# Fitting an antibody to a charged surface of KhpA

A surface that mixes acids, bases and amides with a few hydrophobic side chains poses a chemical problem. A binder must cover the nonpolar parts while offering partners to the polar groups it takes away from water. Our example is the RNA-binding protein KhpA from Liquorilactobacillus, possibly a single domain of it, and the binder is an antibody Fv. All structures here are computed models, and the binding outcomes are predictions drawn from them, not measurements.

Target sequence: MTEADVRQLIIAIIKPLVAKPQMISLEVSQGSHFLIFNLSVAPQDLGRVIGRNGRIANALRTLIHNTRLNGKQRVRLIIKNT

Starting design: VH: EVQLLESGPELVRLGASVKVSCKASGYTFTDHNMYWVKQSHGKSLEWIGYIYPLDGDTSYNQKFKGKATLTVDKSSSTAFMHLNSLTSEDSAVYYCARLNLMKVNGKVRVYWGQGTSVTVSS VL: DIVMTQAAPSVPVTPGESVSISCRSSKSLEDSDGVIYLYWFLQRPGQSPQLLIYRASDRASGVPDRFSGSGSGTAFTLRISKVEAEDVGVYYCMQSNQLPLTFGGGTKLDVK

The two are predicted to dock like this:
């Protein structure tokens, strides 16, 4: 998968879940061991994105964290609540 | 440095079409929505819509549905706004803007193009 | 649509004085999450808009302390203390509580 593929997957899953799509932000930053996808949504949408007992967030992390960008780069999803 | 560079002024005839471009630099073009805003002379700002460059998904103000069409060319990091069936009411300055309205890493990030003047003449 | 109203189309001011600019919304901009989806922009003559205030009261990066925002619900105020000549321009409020995004009619600050 490419970085663009990961971004597209995150947005495709998140966009239908939120009441305020204009408030979605996805920024990528380089961590020590991971390329980090930083997702922010309006605070009222955070529960929708996480899902009951964290099921939606965990499923999304499972899909993403098991990939390597260009066969090498490890990735992590952070869902910002502030 | 983030920059949004719009195409130059347009003088167009009634009933014609115009395409305004917005070249983005200084950031990853596909990461952020591109907004378009109309400012008629001496009047307030009106949101036209936004486009997500990665997949081309759009959101339009109902007022501009059928009037404006938003597209992108990812390879050139350029957003476009097409206005059809021009009337005198379409004469305005048109801005592209990157509006990241949610606080991320302690900041809200907003960038505007320089504006494109469109003048519709009979 | 949320209608944004700036009742004063212009306000004259002398450098060194303080001024307040009002904005009202047709619906509360304070959603159930406690966030106030109200923004202030300045458009100087011949320039593009620039962000001054977000969340009704938070200054954007690089905005001087003389700019302050207040308000909640449907009534908001931008205060400019010790106005400087560079503060000339038109001030717009904007809401992002719901689509479509909407702007106030603008208030021109006429610095003498």
């Amino acid at each position: 998968m490419t970085e663009a593929d990961v971004r597209q997957l995150i947005i495709a899953i998140i966009k239908p879940l939120v009441a305020k799509p204009q408030m979605i932000s996805l920024e990528v930053s380089q961590g020590s061991h991971f390329l980090i996808f930083n997702l922010s949504v309006a605070p009222q949408d955070l529960g929708r994105v996480i899902g009951r007992n964290g099921r939606i967030a965990n499923a999304l992390r499972t899909l993403i964290h098991n990939t390597r960008l260009n066969g090498k780069q490890r990735v992590r999803l952070i869902i910002k609540n502030t | 440095e983030v920059q949004l560079l719009e195409s130059g002024p347009e003088l167009v005839r009634l009933g014609a079409s115009v395409k305004v471009s917005c070249k983005a630099s200084g950031y990853t073009f596909t990461d952020h929505n591109m907004y378009w805003v109309k400012q008629s002379h001496g009047k307030s700002l009106e949101w036209i819509g936004y486009i997500y460059p990665l997949d081309g998904d759009t959101s339009y103000n109902q007022k501009f549905k059928g009037k404006a069409t938003l597209t992108v060319d990812k390879s050139s990091s350029t957003a476009f706004m097409h206005l059809n069936s021009l009337t005198s009411e379409d004469s305005a300055v048109y801005y592209c803007a990157r509006l990241n309205l949610m606080k991320v890493n302690g900041k809200v990030r907003v960038y505007w193009g320089q504006g494109t003047s469109v003048t519709v003449s009979s | 649509d949320i209608v944004m109203t700036q009742a004063a189309p212009s306000v004259p001011v002398t450098p060194g004085e303080s001024v307040s600019i009002s904005c009202r919304s047709s619906k509360s901009l304070e959603d159930s999450d406690g966030v106030i989806y109200l923004y202030w922009f300045l458009q100087r003559p011949g320039q593009s808009p620039q962000l001054l205030i977000y969340r009704a009261s938070d200054r954007a990066s690089g905005v001087p302390d003389r700019f302050s925002g207040s308000g909640s619900g449907t009534a908001f105020t931008l205060r400019i203390s010790k106005v400087e000549a560079e503060d000339v321009g038109v001030y717009y409020c904007m809401q992002s509580n719901q689509l479509p995004l909407t702007f106030g009619g603008g208030t021109k600050l006429d610095v003498k």

Numbering runs sequentially along each chain. Binder residues are labelled heavy-chain or light-chain, and all others belong to the target. Each candidate is made from, and compared with, the best design so far, called the reference.

## The patch from Lys20 to Gln44

The sequence containing light-chain Y39F is predicted to bind much more loosely than the starting design. The tyrosine only grazes Met23, yet without its hydroxyl the binder has no reliable modelled position on the target. So small a contact does not explain the loss, and the hydroxyl may instead support the antibody's own structure.

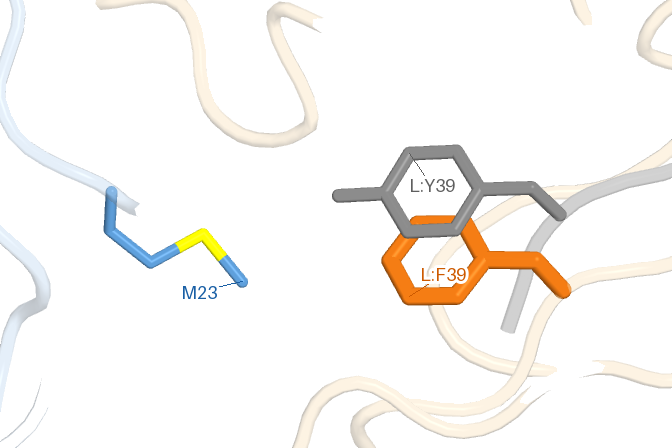
Light-chain Y39F beside target Met23, with the old side chain gray, the new one orange and target residues blue. These views use one predicted model apiece and draw its polar contacts as dashes; the description keeps to bonds found in a majority of the models.

Heavy-chain Y35Q is predicted to make a worse binder. This tyrosine makes only marginal contact with Gln22, and with glutamine in its place the complex becomes uncertain. Perhaps the rigid ring shapes the binding surface in a way a flexible amide cannot.

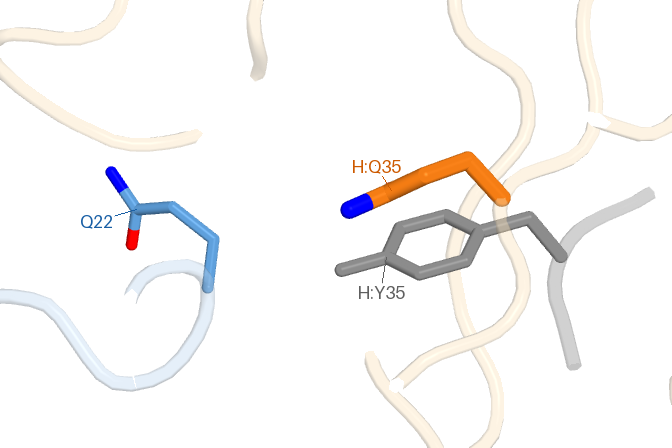
Heavy-chain Y35Q beside target Gln22.

Following light-chain Y37W, the complex shows improved predicted binding. The tyrosine rests against Lys20, Met23 and Ala42, and tryptophan keeps those contacts while reaching Pro43. Its larger ring plausibly covers more of this patch, where even lysine offers a stretch of hydrocarbon.

The heavy chain also adjusts: heavy-chain Tyr50 meets Gln22, heavy-chain Asp55 forms a salt bridge with Lys15, and the backbone of heavy-chain Leu54 hydrogen-bonds to Gln8. Heavy-chain Val104 leaves Glu27, and heavy-chain Asp31 moves away from the like charge of Glu3. This candidate becomes the reference.

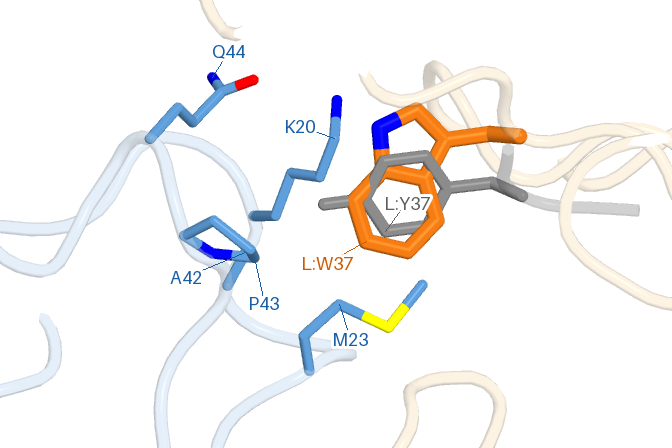
Light-chain Y37W with target Lys20, Met23, Ala42, Pro43 and Gln44.

The sequence containing light-chain S32P is expected to bind more loosely. The serine lies at the fringe of the interface near Gln44, and the proline version cannot be placed with confidence. Proline restricts the backbone and removes its amide hydrogen, which could disturb the neighbouring light-chain Asp31 and Asp33.

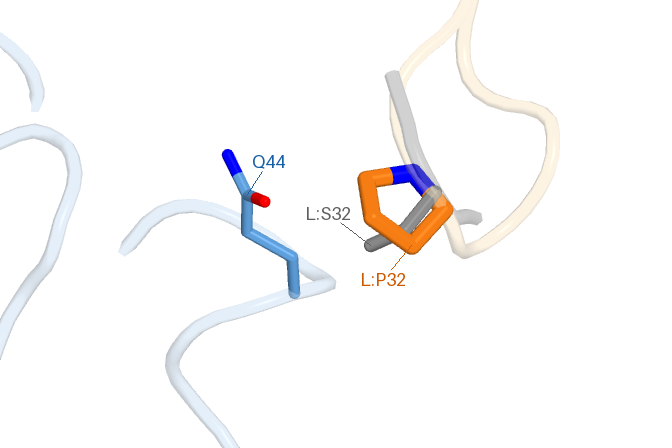
Light-chain S32P beside target Gln44.

## The N-terminal helix

Heavy-chain L54E is, by prediction, a far worse binder. The leucine lies against Arg7 and Gln8, with a backbone hydrogen bond to the latter, whereas glutamate yields no dependable complex. A nearby arginine might seem to invite an acid, but the position probably needs nonpolar contact. Glutamate also adds a charge beside heavy-chain Asp55 and Asp57.

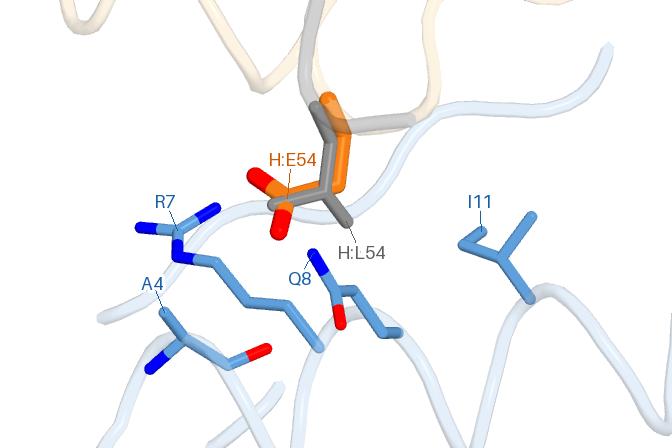
Heavy-chain L54E with target Ala4, Arg7, Gln8 and Ile11.

Following heavy-chain Y52F, the modelled complex shows improved binding. Both rings sit against Ile11, whose hydrocarbon side chain offers a hydroxyl nothing, so phenylalanine may be easier to bury there. New hydrogen bonds join the backbones of heavy-chain Asp31 and Leu26 of the target, and link heavy-chain Asn33 to the Gln22 backbone. The bond from heavy-chain Leu54 to Gln8 is lost, along with some light-chain contact at Pro43 and Gln44. The mutation is carried forward.

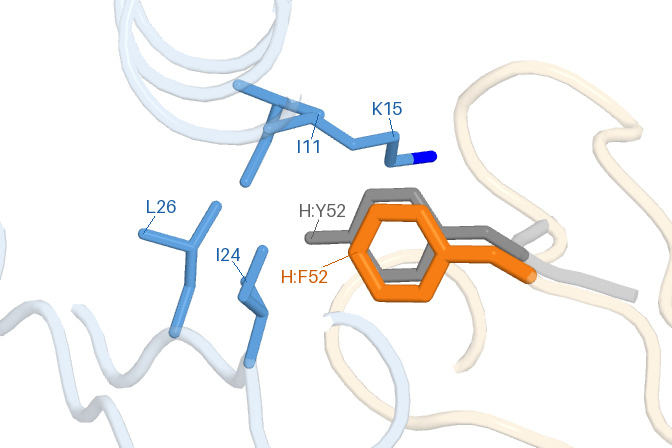
Heavy-chain Y52F with target Ile11, Lys15, Ile24 and Leu26.

The sequence containing heavy-chain D31R and light-chain V35T is predicted to bind more tightly. The aspartate has a salt bridge to Arg7 and contacts Leu26, including through the backbone bond. Arginine gives these up and pairs with Glu3, still lying against Arg7 despite their like charges. At light-chain position 35, valine and threonine both just brush Pro43.

Elsewhere, heavy-chain Asp55 trades its Lys15 salt bridge for contact with Gln8, heavy-chain Val104 returns to Glu27, and light-chain Asp31 meets Pro43. The new charge pairing is a tempting explanation, but neither mutation is tested alone. Both enter the reference.

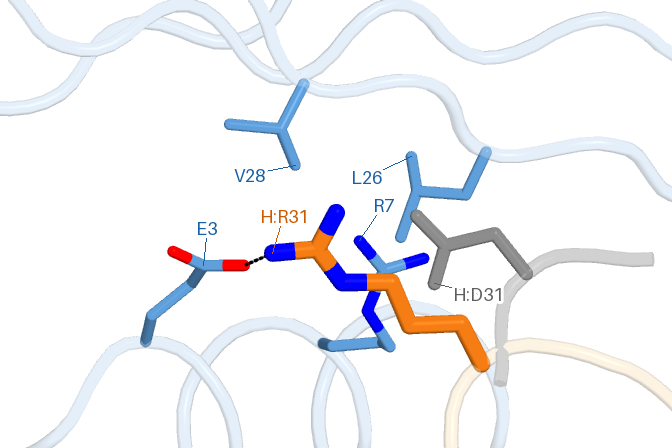
Heavy-chain D31R with target Glu3, Arg7, Leu26 and Val28.

## The CDR3 loops and their light-chain neighbours

The prediction marks heavy-chain M102L as a much worse binder. Methionine and leucine both touch Met23, Ser40 and Val41, so the local contacts do not explain the difference. Heavy-chain Asn105 gains a hydrogen bond to Lys80, but heavy-chain Phe52 leaves Ile11, heavy-chain Val104 leaves Glu27, and light-chain Asp31 leaves Pro43. Branched leucine may seat the binder differently from slender, flexible methionine.

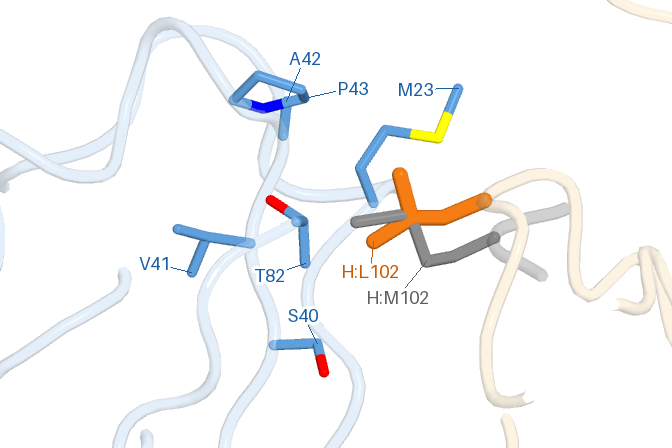
Heavy-chain M102L with target Met23, Ser40, Val41 and nearby residues.

Following light-chain N97L, predicted binding is severely impaired. The asparagine hydrogen-bonds to Lys20 through its backbone, and leucine leaves the binder's placement unresolved. Leucine has the same backbone atoms, so the side chain presumably matters for loop shape or for keeping a polar environment near the lysine.

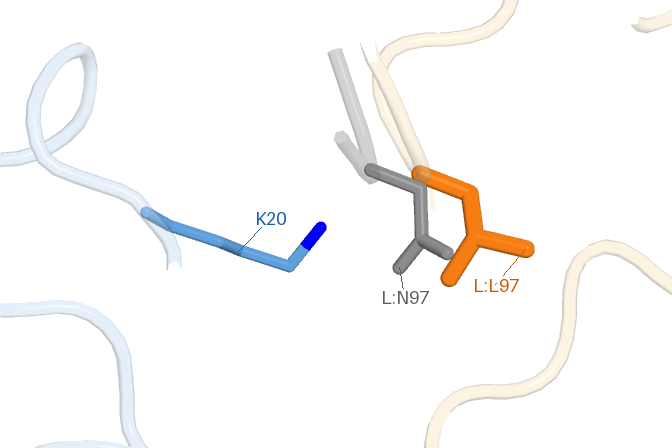
Light-chain N97L beside target Lys20.

The sequence containing light-chain D31N is computed to bind more loosely. Aspartate touches Pro43 and Gln44 and hydrogen-bonds to the Gln44 backbone, while asparagine keeps only the contact with Gln44. Light-chain Asp33 and Trp37 gain hydrogen bonds to Gln44 but lose Pro43 and Ala42, respectively. Although the amide is nearly the same size, the carboxylate appears to hold this loop in a more favorable position.

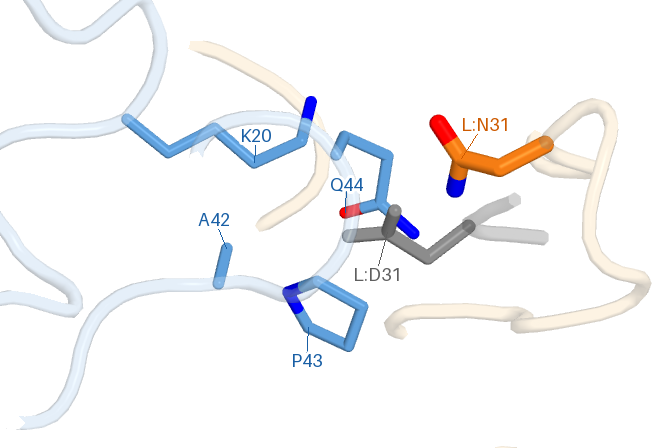
Light-chain D31N with target Lys20, Ala42, Pro43 and Gln44.

Heavy-chain N100S is expected to be a far worse binder. Neither asparagine nor serine makes lasting contact with the target, but light-chain Ser96 loses a hydrogen bond to Gln22. The effect is probably indirect, with the asparagine helping to arrange the residues that do make contact.

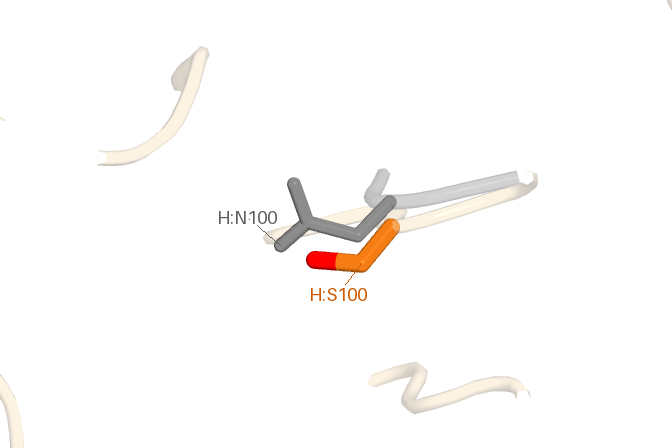
Heavy-chain N100S, with no target residue close enough to be drawn.

## Across the interface, from Glu3 to Pro43

Following heavy-chain R31D and heavy-chain V104P, the complex shows greatly impaired predicted binding. The restored aspartate exchanges the Glu3 salt bridge for one with Arg7 and recovers the backbone bond to Leu26. Proline touches Ser40 and Lys80, where valine touched Glu27. The binder shifts, regaining the salt bridge from heavy-chain Asp55 to Lys15, while light-chain Asp31 loses Pro43 and its bond to the Gln44 backbone. Recovered polar contacts evidently do not guarantee a gain, though the loss cannot be assigned to either mutation.

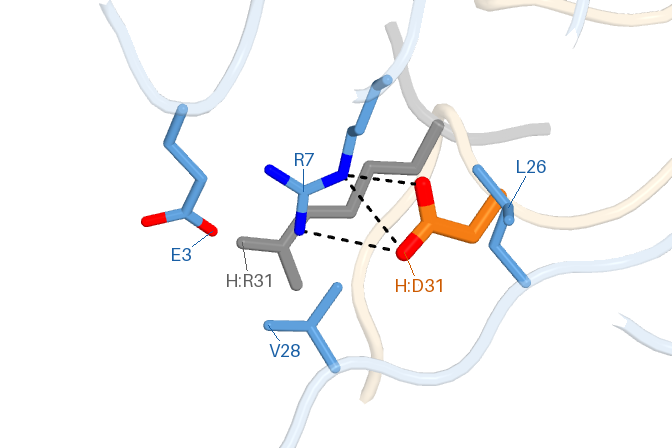
Heavy-chain R31D with target Glu3, Arg7, Leu26 and Val28.

The sequence containing heavy-chain R31D and heavy-chain L101G is predicted to bind more loosely. Aspartate again pairs with Arg7 and meets Leu26, while glycine gives up the leucine's contact with Met23. The binder moves, and heavy-chain Met102 loses both Met23 and Val41, although heavy-chain Asn33 and Tyr35 gain bonds to the Gln22 backbone. Uncovering Met23 is a plausible cost, but the charge reversal may also contribute.

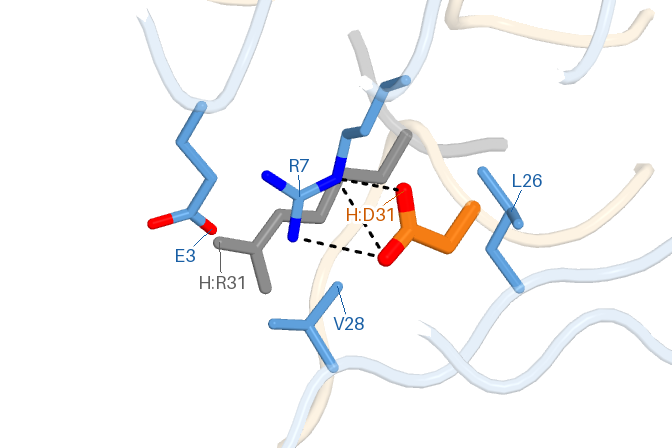
Heavy-chain R31D, from the candidate that also carries heavy-chain L101G, with target Glu3, Arg7, Leu26 and Val28.

Light-chain S96Q gives a much worse binder in the prediction. Serine hydrogen-bonds to Gln22 through both its backbone and its side chain, and with glutamine no convincing complex emerges. Glutamine can form hydrogen bonds too, but it is probably too long for this close approach.

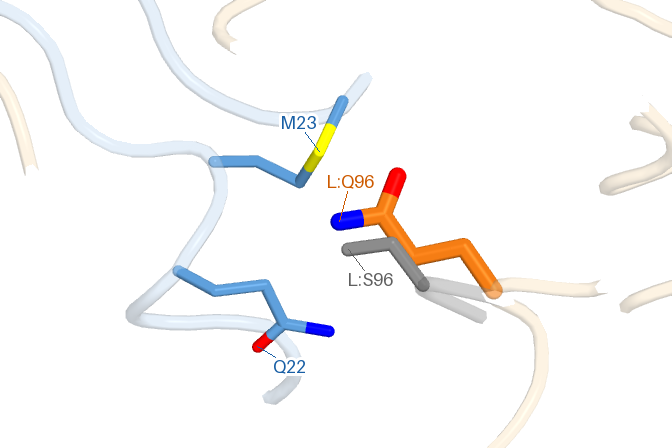
Light-chain S96Q with target Gln22 and Met23.

Following heavy-chain D55L and light-chain D33P, modelled binding is strongly impaired. Leucine keeps the aspartate's contact with Gln8, and proline keeps Pro43 while adding Gln44. Heavy-chain Asn105 also gains hydrogen bonds to Glu27 and Lys80. However, heavy-chain Leu54 leaves Gln8, and light-chain Asp31 loses Pro43 and the Gln44 backbone bond. Removing the acids or stiffening the light-chain loop could be responsible, and this candidate cannot separate them.

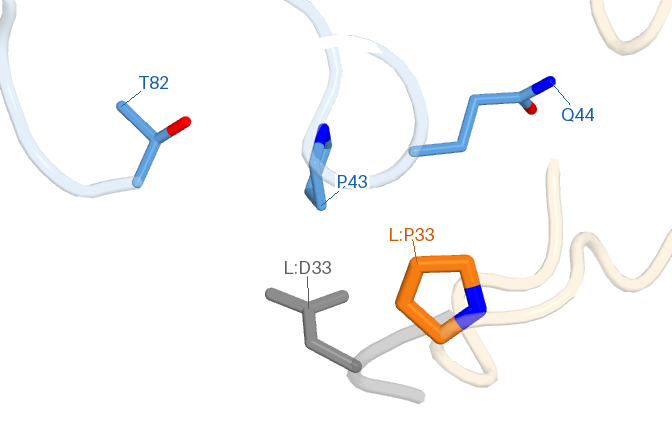
Light-chain D33P with target Pro43, Gln44 and Thr82.

## The glutamines at 22 and 44

The sequence containing heavy-chain Y35L is expected to bind far more loosely. Leucine replaces a tyrosine that hardly reaches Gln22, and the binder's position becomes uncertain. Since both polar glutamine and nonpolar leucine fall short here, the site likely needs something more specific, such as tyrosine's flat ring or its hydroxyl.

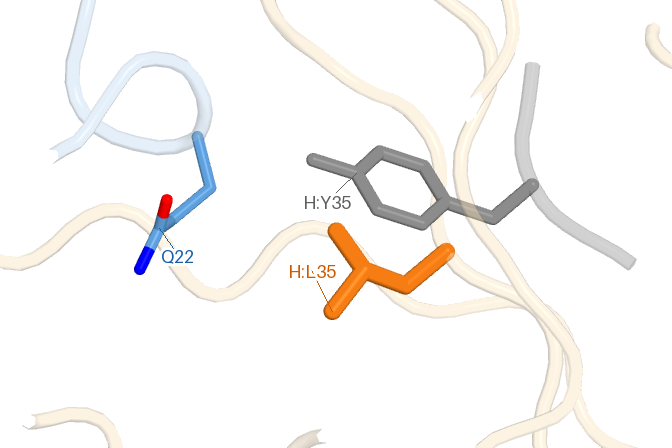
Heavy-chain Y35L beside target Gln22.

Light-chain D31S is predicted to be a far worse binder. Serine forms a hydrogen bond to Gln44 but loses the aspartate's bond to that residue's backbone and its close fit against Pro43 and Gln44. Across the interface, heavy-chain Phe52 slips from Ile11 to Arg7. Asparagine keeps aspartate's size and costs less than serine, which suggests that both charge and reach matter.

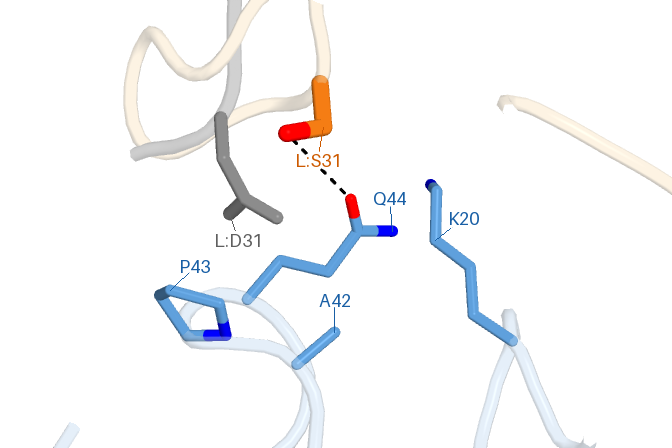
Light-chain D31S with target Lys20, Ala42, Pro43 and Gln44.

Following light-chain L99N, the complex shows much poorer predicted binding. Leucine lies against Gln22, whereas asparagine gives no trustworthy arrangement. Polar target residues do not always want polar neighbours, and leucine probably supplies a nonpolar wall for the glutamine to rest on.

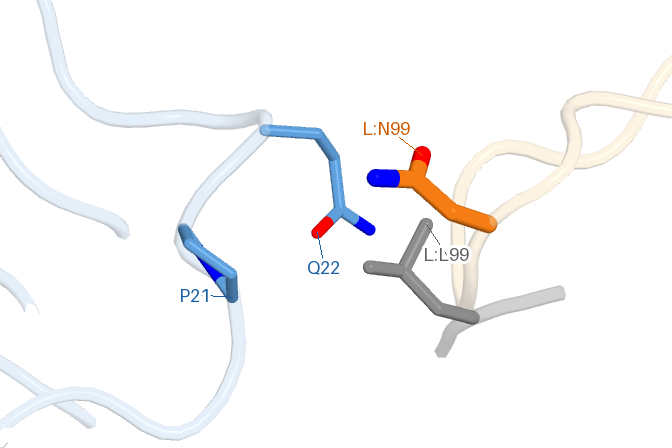
Light-chain L99N with target Pro21 and Gln22.

## The whole interface

The best design carries heavy-chain D31R and Y52F with light-chain V35T and Y37W. It is predicted to bind far better than the start, and its interface is modelled with confidence.

Final design: VH: EVQLLESGPELVRLGASVKVSCKASGYTFTRHNMYWVKQSHGKSLEWIGYIFPLDGDTSYNQKFKGKATLTVDKSSSTAFMHLNSLTSEDSAVYYCARLNLMKVNGKVRVYWGQGTSVTVSS VL: DIVMTQAAPSVPVTPGESVSISCRSSKSLEDSDGTIWLYWFLQRPGQSPQLLIYRASDRASGVPDRFSGSGSGTAFTLRISKVEAEDVGVYYCMQSNQLPLTFGGGTKLDVK

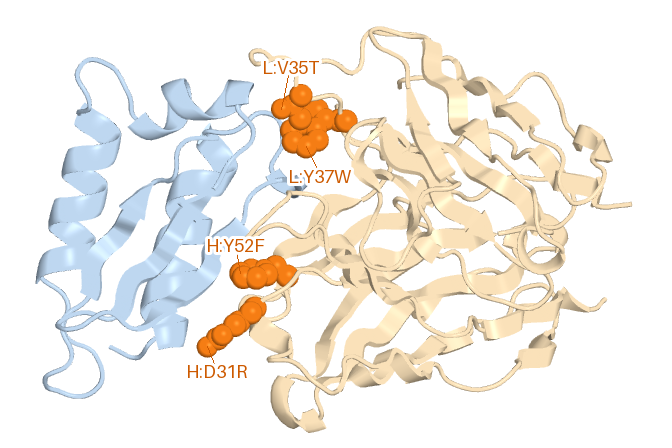
The final complex, with the target pale blue, the binder pale orange and side chains that differ from the start shown as orange spheres.

Around Met23, the predictions favor broad nonpolar cover: tryptophan at light-chain 37, extending to Pro43, and methionine at heavy-chain 102, with heavy-chain Leu101 alongside. Gln22 suits a small hydrogen-bonding serine at light-chain 96 and a leucine at light-chain 99. Beside Lys20, light-chain 97 favors asparagine, and at the Gln44 backbone, light-chain 31 favors aspartate.

Along the helix, the predictions favor phenylalanine at heavy-chain 52 against Ile11 and leucine at heavy-chain 54 against Ala4, Arg7 and Gln8. Heavy-chain Asp57 pairs with Lys15. Heavy-chain Arg31 pairs with Glu3, though its benefit is seen only together with light-chain Thr35.

The predictions discourage making the contact leucines polar, lengthening light-chain Ser96, neutralizing light-chain Asp31 or placing proline just after it. They also favor keeping heavy-chain Tyr35, heavy-chain Asn100 and light-chain Tyr39, which touch the target little or not at all but may support the residues that do.